The starting design is a 120-residue nanobody that finds no well-defined position on its target, RNA polymerase II C-terminal domain phosphatase-like 3 (CPL3) from Arabidopsis thaliana. All structures and binding effects described here are computed, and none has been measured.

Target sequence: FASQKLSLVLDIDHTLLNSAKFNEVESRHEEILRKKEEQDREKPYRHLFRFLHMGMWTKLRPGIWNFLEKASKLYELHLYTMGNKLYATEMAKLLDPKGVLFNGRVISKGDDGDPLDGDERVPKSKDLEGVMGMESSVVIIDDSVRVWPQHKMNLIAVERYLYFPCSRRQFGLLGPSLLEL

Starting nanobody: EVQLVESGGGLVQPGGSLTLSCAASGFTFSDYSLAWYRQAPGKKRELVAGISSGGSTVYDDSVKGRFTISRDNAKNSVYLQMNSLRAEDTAVYYCARVESSSGSGSTDYWGQGTLVTVSS

Structure prediction before any mutation:
């Protein structure tokens, strides 16, 4: 019998991982990243990736592989990003190389809008439309509280994961990033 | 001002081919990823293909092997070669600039679109 599982909705950026474009990474940091990526390839579960076709570096949050394995046993997992489908698809493949965690439960909002309609319809917030199950039984993990104005009771807010220096600057934070430590 | 202008749409028979072009201006073209999206009547817009600033490509599964995205940085243009066209490819096709500074890869500018009709 299929068990009844709660739904777990996972934000991508700054929650599960941090990405930085190649042109936002200084040459001295690029050298460090290449060395770290080479060493990371020797490990059974990788956390640092260089995506030539996306033009970006991606660093997974520590513990992510164990988290996803355990969470998948307890929850139906959903990815939910304000990014576009191109980005969402690539990150889903990265996080789920065997295709057994999300099973197409990937929501991306960055492609929404109608250029032929004068109304602005690009969403500025997330909601649970398209997430299966009762809203009262959905758990959300996200670094941003403000993007969930109607579902704050469902939200577990986490500290932003900011690995790259450009990501810290994006949020106005001083001091070294995790890459620099 | 950022502008993206699509061209090359039209009426084509099933199994035919068509090349879409997108001329870009108002930004440093070689620094950005570009993408093609399409929207069929009554349906949501969907990604067709993307090309990074470095020339790497990604395709929706429904068009793999039939469509090819390319870019020419000297002409500030991105192209979509569409082969083996089917009725379900009928849509308005949009050129888009992909903003990737936040790690999300959000699309921030759209063209006005060019209509492709695949019909007998």
């Amino acid at each position: 019998f299929a068990s009844q599982k709660l739904s777990l909705v996972l934000d991508i950026d700054h929650t599960l991982l941090n990405s930085a474009k190649f042109n936002e990474v200084e040459s001295r940091h690029e050298e460090i990243l290449r060395k770290k990526e080479e060493q990371d390839r020797e490990k059974p579960y990788r956390h640092l990736f260089r995506f030539l076709h996306m033009g970006m570096w991606t660093k997974l949050r520590p513990g992510i592989w164990n988290f996803l394995e355990k969470a998948s046993k307890l929850y139906e997992l959903h990815l939910y990003t304000m990014g576009n489908k191109l980005y969402a698809t690539e990150m889903a493949k990265l996080l789920d190389p065997k295709g057994v965690l999300f099973n197409g439960r990937v929501i991306s909002k960055g492609d929404d809008g109608d250029p032929l309609d004068g109304d602005e319809r690009v969403p500025k917030s997330k909601d649970l439309e398209g997430v299966m199950g009762m809203e009262s039984s959905v758990v959300i993990i996200d670094d941003s509280v403000r993007v969930w104005p109607q579902h704050k009771m469902n939200l577990i807010a986490v500290e932003r994961y900011l690995y790259f220096p450009c990501s810290r600057r994006q949020f106005g934070l001083l001091g070294p990033s995790l890459l620099e430590l | 001002e950022v502008q993206l202008v699509e061209s090359g749409g039209g009426l084509v028979q099933p199994g035919g081919s068509l090349t879409l072009s997108c001329a870009a201006s108002g930004f440093t073209f070689s620094d950005y990823s570009l993408a093609w999206y399409r929207q069929a009547p009554g349906k949501k817009r969907e990604l067709v293909a993307g090309i990074s600033s470095g020339g790497s490509t990604v395709y929706d599964d429904s068009v793999k092997g039939r469509f090819t995205i390319s870019r020419d940085n000297a002409k500030n243009s991105v192209y979509l070669q569409m082969n083996s066209l089917r009725a379900e490819d009928t849509a308005v096709y949009y050129c888009a600039r992909v903003e990737s500074s936040s790690g999300s890869g959000s699309t921030d500018y759209w063209g006005q679109g060019t209509l492709v009709t695949v019909s007998s």

Residues are numbered sequentially along each chain, without an antibody scheme. Each mutant is made from, and compared with, the parent sequence, meaning the best design so far.

## Mutant 1: CDR3

S100->W/S101->R/S106->N ranks as poorly as the starting design. Larger side chains in place of these serines still give no reliable placement, and the parent sequence stays.

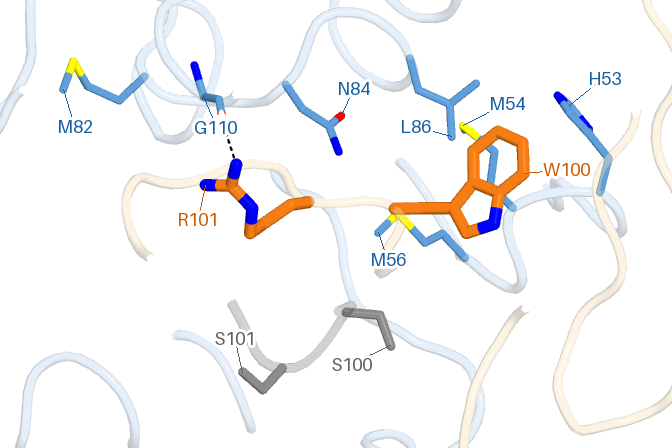
S100->W/S101->R near target M54, M56 and N84, with the old binder laid onto the new pose (old side chains gray, new ones orange, target residues blue). Dashes in these pictures mark polar contacts in a single prediction; a bond that most other predictions lack is treated as absent in the text.

## Mutant 2: CDR2 and CDR3

S52->Y/S104->E/S106->Y leaves the ranking just as low. The complex remains too uncertain for its contacts to be interpreted, and nothing is kept.

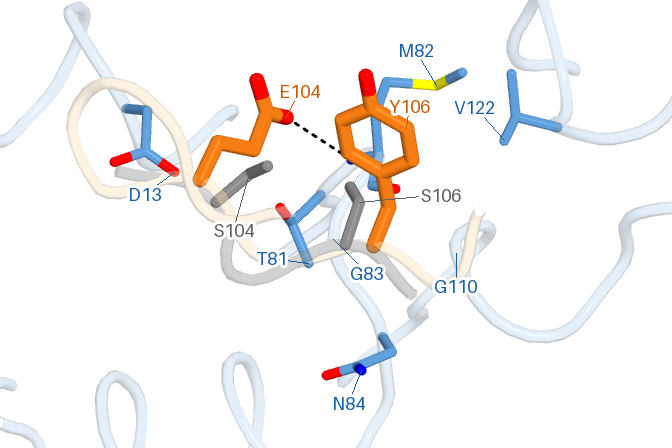
S104->E/S106->Y with target D13, T81, M82 and V122.

## Mutant 3: CDR2 and CDR3

V58->W/V98->T/S102->Y ranks level with the start. Despite the added aromatic surface, the nanobody has no settled orientation, and the mutations are dropped.

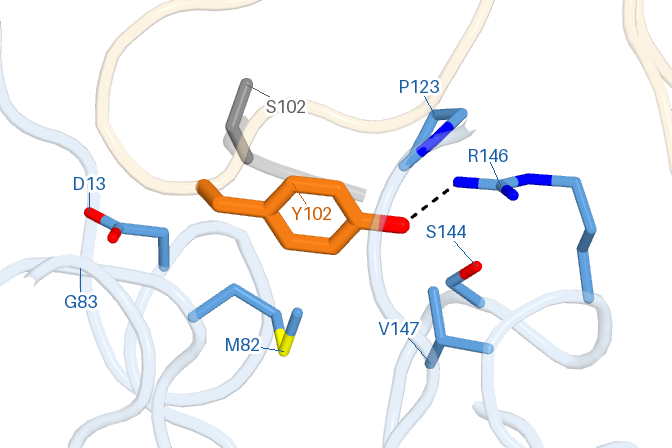
S102->Y near target D13, M82 and R146, with the old binder laid onto the new pose.

## Mutant 4: CDR1 and CDR3

S33->W/S102->Y ranks far better and becomes the parent sequence. A defined interface now appears. Binder W33 lies against target M54, M56, N84, L86 and Y87, a largely hydrophobic patch suited to a broad indole ring, while binder Y102 meets target E24, C166 and Q170. Since S102->Y did not rescue mutant 3, W33 is a plausible anchor, although neither mutation is tested alone.

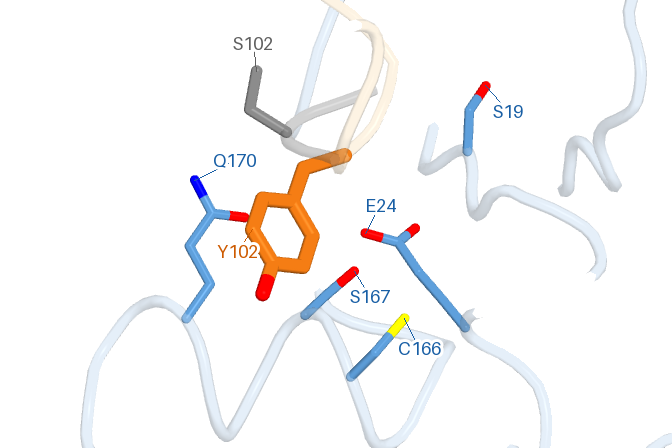
S102->Y with target E24, C166 and Q170.

## Mutant 5: CDR2 and CDR3

V58->W/S106->Y is predicted to weaken binding and is discarded. Binder W58 keeps the valine's contacts with target K85 and L86 and adds a hydrogen bond to T89. Binder Y106 rests on target M82 and V122, whereas the serine only grazed G110. Elsewhere, the backbone of binder Y59 loses its hydrogen bond to target K85, but the changes are mostly gains and do not readily explain the decline.

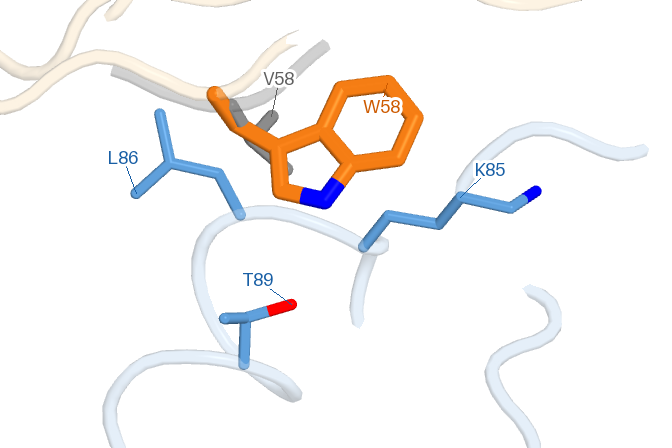
V58->W with target K85, L86 and T89.

## Mutant 6: CDR3

With S100->T/Y102->F, binding is predicted to strengthen greatly, and both mutations are carried forward. Binder T100 packs against target K21 and M56, which the serine scarcely reached. Binder F102 leaves target E24 and C166, keeps Q170 and gains F171. An extra methyl group and an aromatic partner may both improve nonpolar packing, but this mutant cannot separate their effects.

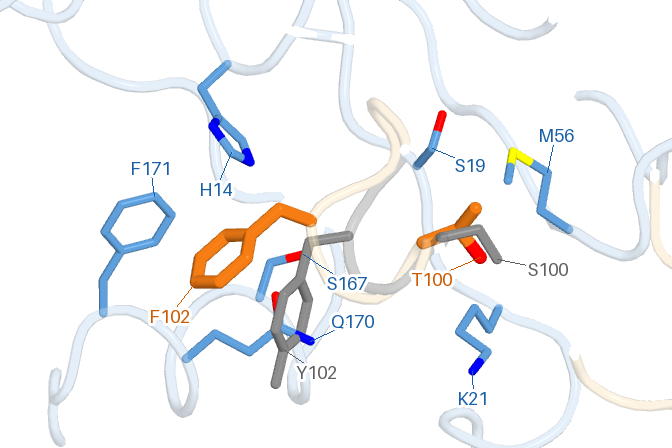
S100->T/Y102->F with target K21, M56, Q170 and F171.

## Mutant 7: CDR3

The reversion F102->Y ranks worse, so the parent sequence retains phenylalanine. The tyrosine returns to target E24 and C166, bonding to E24 through its backbone, and gives up F171. Binder T100 also loses its packing against target K21. Phenylalanine is thus preferred in this background, perhaps because a ring without a hydroxyl settles more easily beside target F171.

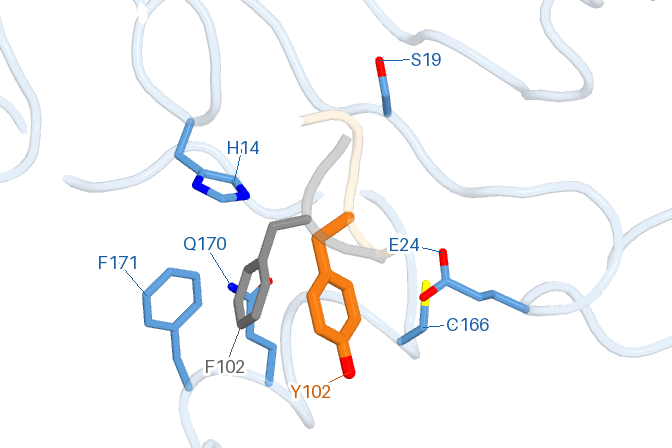
F102->Y with target E24, C166, Q170 and F171.

## Mutant 8: CDR3

V98->T/S104->E/S106->Y ranks far worse and is rejected. In the parent sequence, binder V98 brushes target N84, binder S104 pairs backbone to backbone with N84 and touches target Y87, and binder S106 has no lasting partner. The mutant can no longer be placed reliably. Disturbing the loop near target N84 may be responsible, but no single mutation can be blamed.

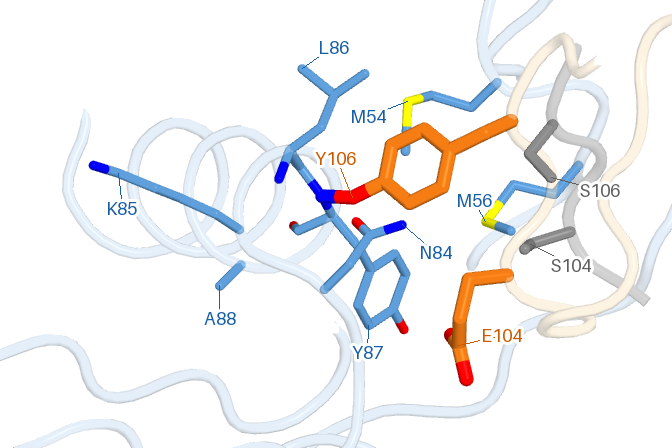
S104->E/S106->Y near target N84, L86 and Y87, with the old binder laid onto the new pose.

## Mutant 9: CDR2 and CDR3

S52->Y/S104->E/S106->Y leaves predicted binding about unchanged and is not kept. The nanobody shifts, and binder Y52 trades the serine's hydrogen bond to the target H53 backbone for packing across H53, M54, L86 and E90, with bonds to E90 and the L86 backbone. Binder E104 gives up target N84 to bond with T81 and the G83 backbone, while binder Y106 makes only glancing contact. The glutamate also approaches target D13, where repulsion between like charges may offset the gains.

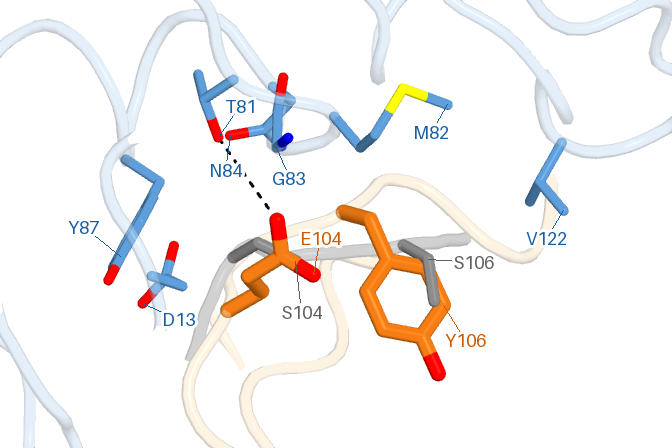
S104->E/S106->Y with target D13, T81, G83 and V122.

## Mutant 10: CDR2 and CDR3

S52->Y/S53->Y/F102->Y ranks slightly better and becomes the parent sequence. The serines' hydrogen bonds to the target backbone give way to ring packing in a shifted pose. Binder Y52 covers target H53 and M54 and bonds to E90, and binder Y53 lies on target M54 and G55. Binder Y102 again loses target F171 and bonds to E24 through its backbone. Because F102->Y alone was unfavorable, the CDR2 tyrosines probably supply the gain.

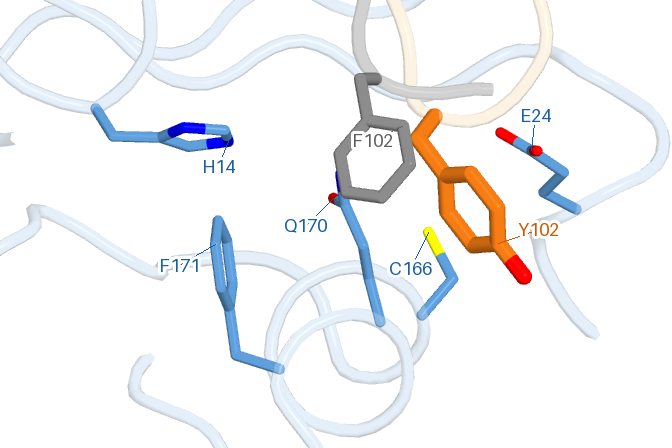
F102->Y with target E24, C166, Q170 and F171.

## Mutant 11: CDR3

V98->T makes little difference to the ranking, and valine stays. The threonine hydroxyl bonds to target N84, which the valine only skimmed, but hydrogen bonds from binder Y52 to target E90 and from binder Y109 to target R121 disappear. These changes may cancel. Threonine is tolerated here, suggesting that the collapse of mutant 8 depended on its context.

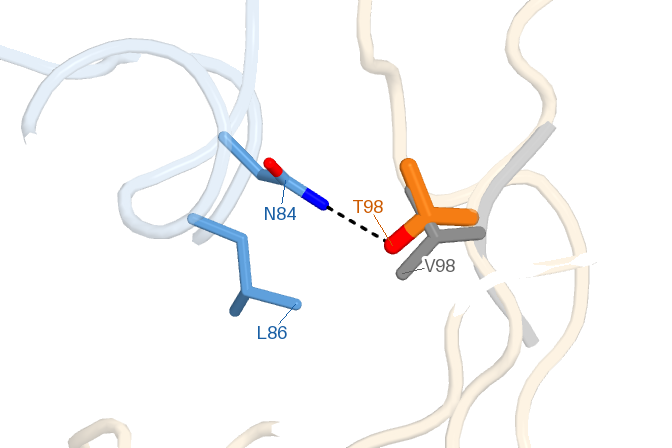
V98->T with target N84 and L86.

## Mutant 12: CDR2

After G54->Q, predicted binding is much the same, so glycine remains. The glutamine reaches the backbone of target L52, where glycine had no persistent contact. Its hydrogen bond may merely replace one to water, and binder Y109 again loses its bond to target R121.

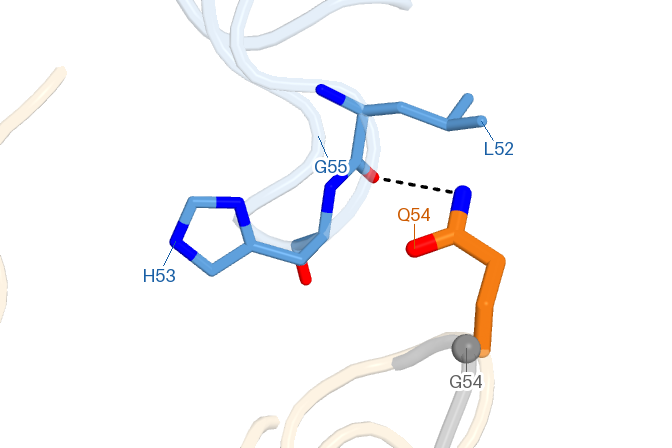
G54->Q with target L52, H53 and G55.

## Mutant 13: CDR2 and CDR3

V58->W/S104->E ranks about level with the parent sequence and is set aside. Binder W58 extends the valine's packing from target L86 to K85. Binder E104, replacing a loosely engaged serine, presses against target D13 without the hydrogen bonds seen in mutant 9. That uncompensated charge may cancel any benefit from the larger ring.

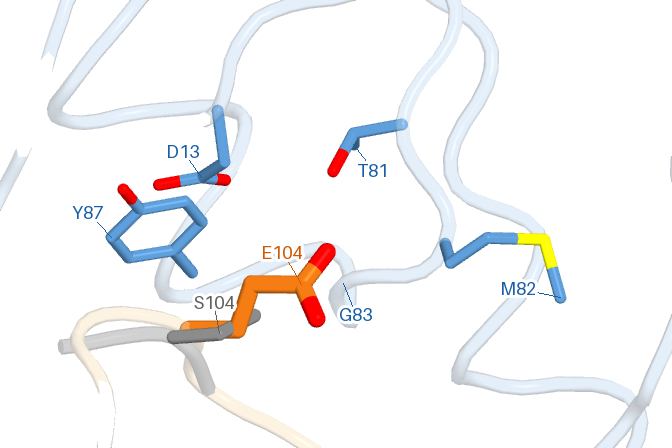
S104->E with target D13, T81 and G83.

## Mutant 14: CDR3

Y102->F/S106->Y has no clear effect on the ranking, and neither mutation is retained. Binder F102 keeps the backbone bond to target E24 and contact with Q170, but loses C166 without recovering F171. This may be why its earlier advantage is not evident. Binder Y106 replaces the serine's faint contacts with packing on target M82 and G83.

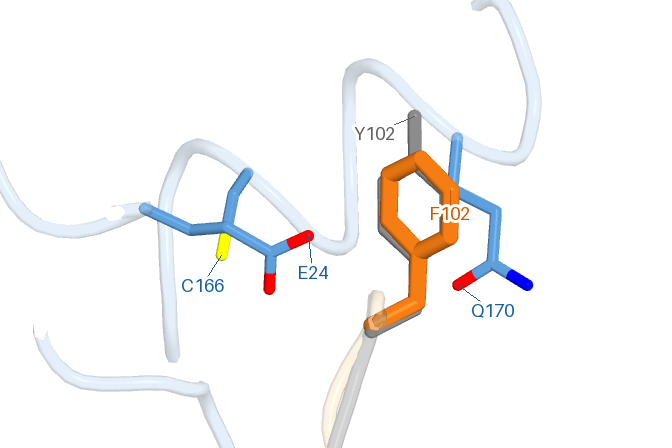
Y102->F with target E24, C166 and Q170.

## Mutant 15: CDR2 and CDR3

V58->W/S104->E/S106->Y is predicted to strengthen binding slightly, and all are carried forward. Binder W58 spans target K85, L86 and T89, where valine met only L86, and binder Y106 firms up a marginal contact with target V122. Binder E104 is close to target D13, but bonds to T81 and the G83 backbone and packs against M82 and Y87.

This mutant differs from mutant 13 only by S106->Y, so the tyrosine may help seat the glutamate among hydrogen-bond donors. Any benefit appears to depend on the combination, since V58->W/S106->Y ranked worse in mutant 5.

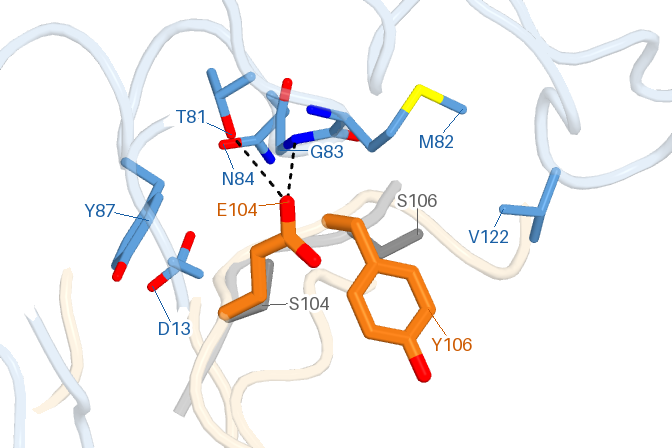
S104->E/S106->Y with target D13, T81, G83, Y87 and V122.

## Mutant 16: CDR2 and CDR3

W58->S/E104->I is predicted to weaken binding sharply, and the parent sequence stands. No dependable pose remains. Serine removes the ring that covered target K85, L86 and T89, and an isoleucine side chain cannot bond to target T81 or G83. Either loss, or both, could account for the result.

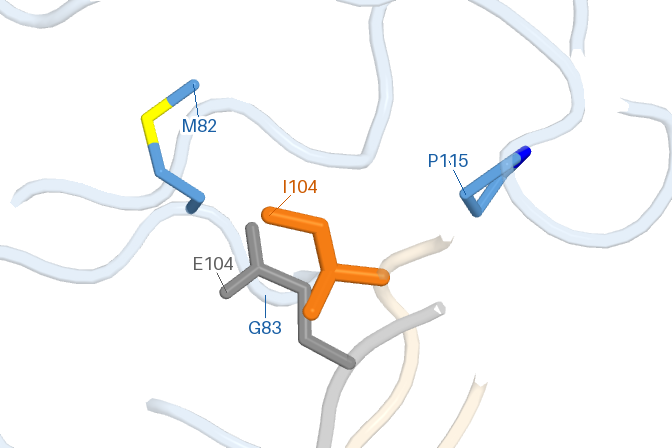
E104->I near target M82, G83 and P115, with the old binder laid onto the new pose.

## The resulting design

Mutant 15 is the best design overall, ranking far better than the start with a confidently predicted interface. It carries S33->W/S52->Y/S53->Y/V58->W/S100->T/S102->Y/S104->E/S106->Y.

Final nanobody: EVQLVESGGGLVQPGGSLTLSCAASGFTFSDYWLAWYRQAPGKKRELVAGIYYGGSTWYDDSVKGRFTISRDNAKNSVYLQMNSLRAEDTAVYYCARVETSYGEGYTDYWGQGTLVTVSS

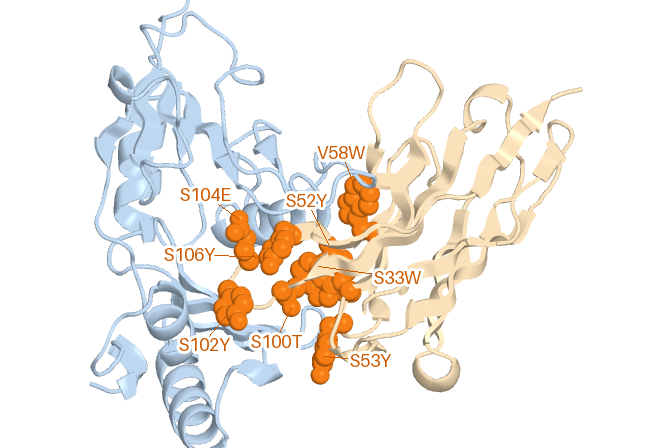
The final complex, with the target pale blue, the binder pale orange and side chains that differ from the start as orange spheres.

The predictions favor aromatic coverage of the target surface around M54, M56, L86 and Y87, with binder W33 at its center and Y52, Y53 and W58 alongside. In CDR3 they favor threonine at 100 against target M56 and a ring at 102 against target Q170, with phenylalanine preferred when it reaches F171. The largest gains come from paired changes among binder positions 33, 100 and 102.

Polar contacts complete the modelled interface: binder E99 forms a salt bridge with target K21, binder G105 and T107 bond to target N84, and framework Y37 and R45 engage the target loop around D111.

Binder position 104 accommodates serine or glutamate, the latter faring best when hydrogen bonds accompany its approach to target D13 and the CDR2 aromatics and Y106 are present. The predictions argue against changing 98, 104 and 106 together without that CDR2 support, and against combining a small residue at 58 with a hydrophobic one at 104.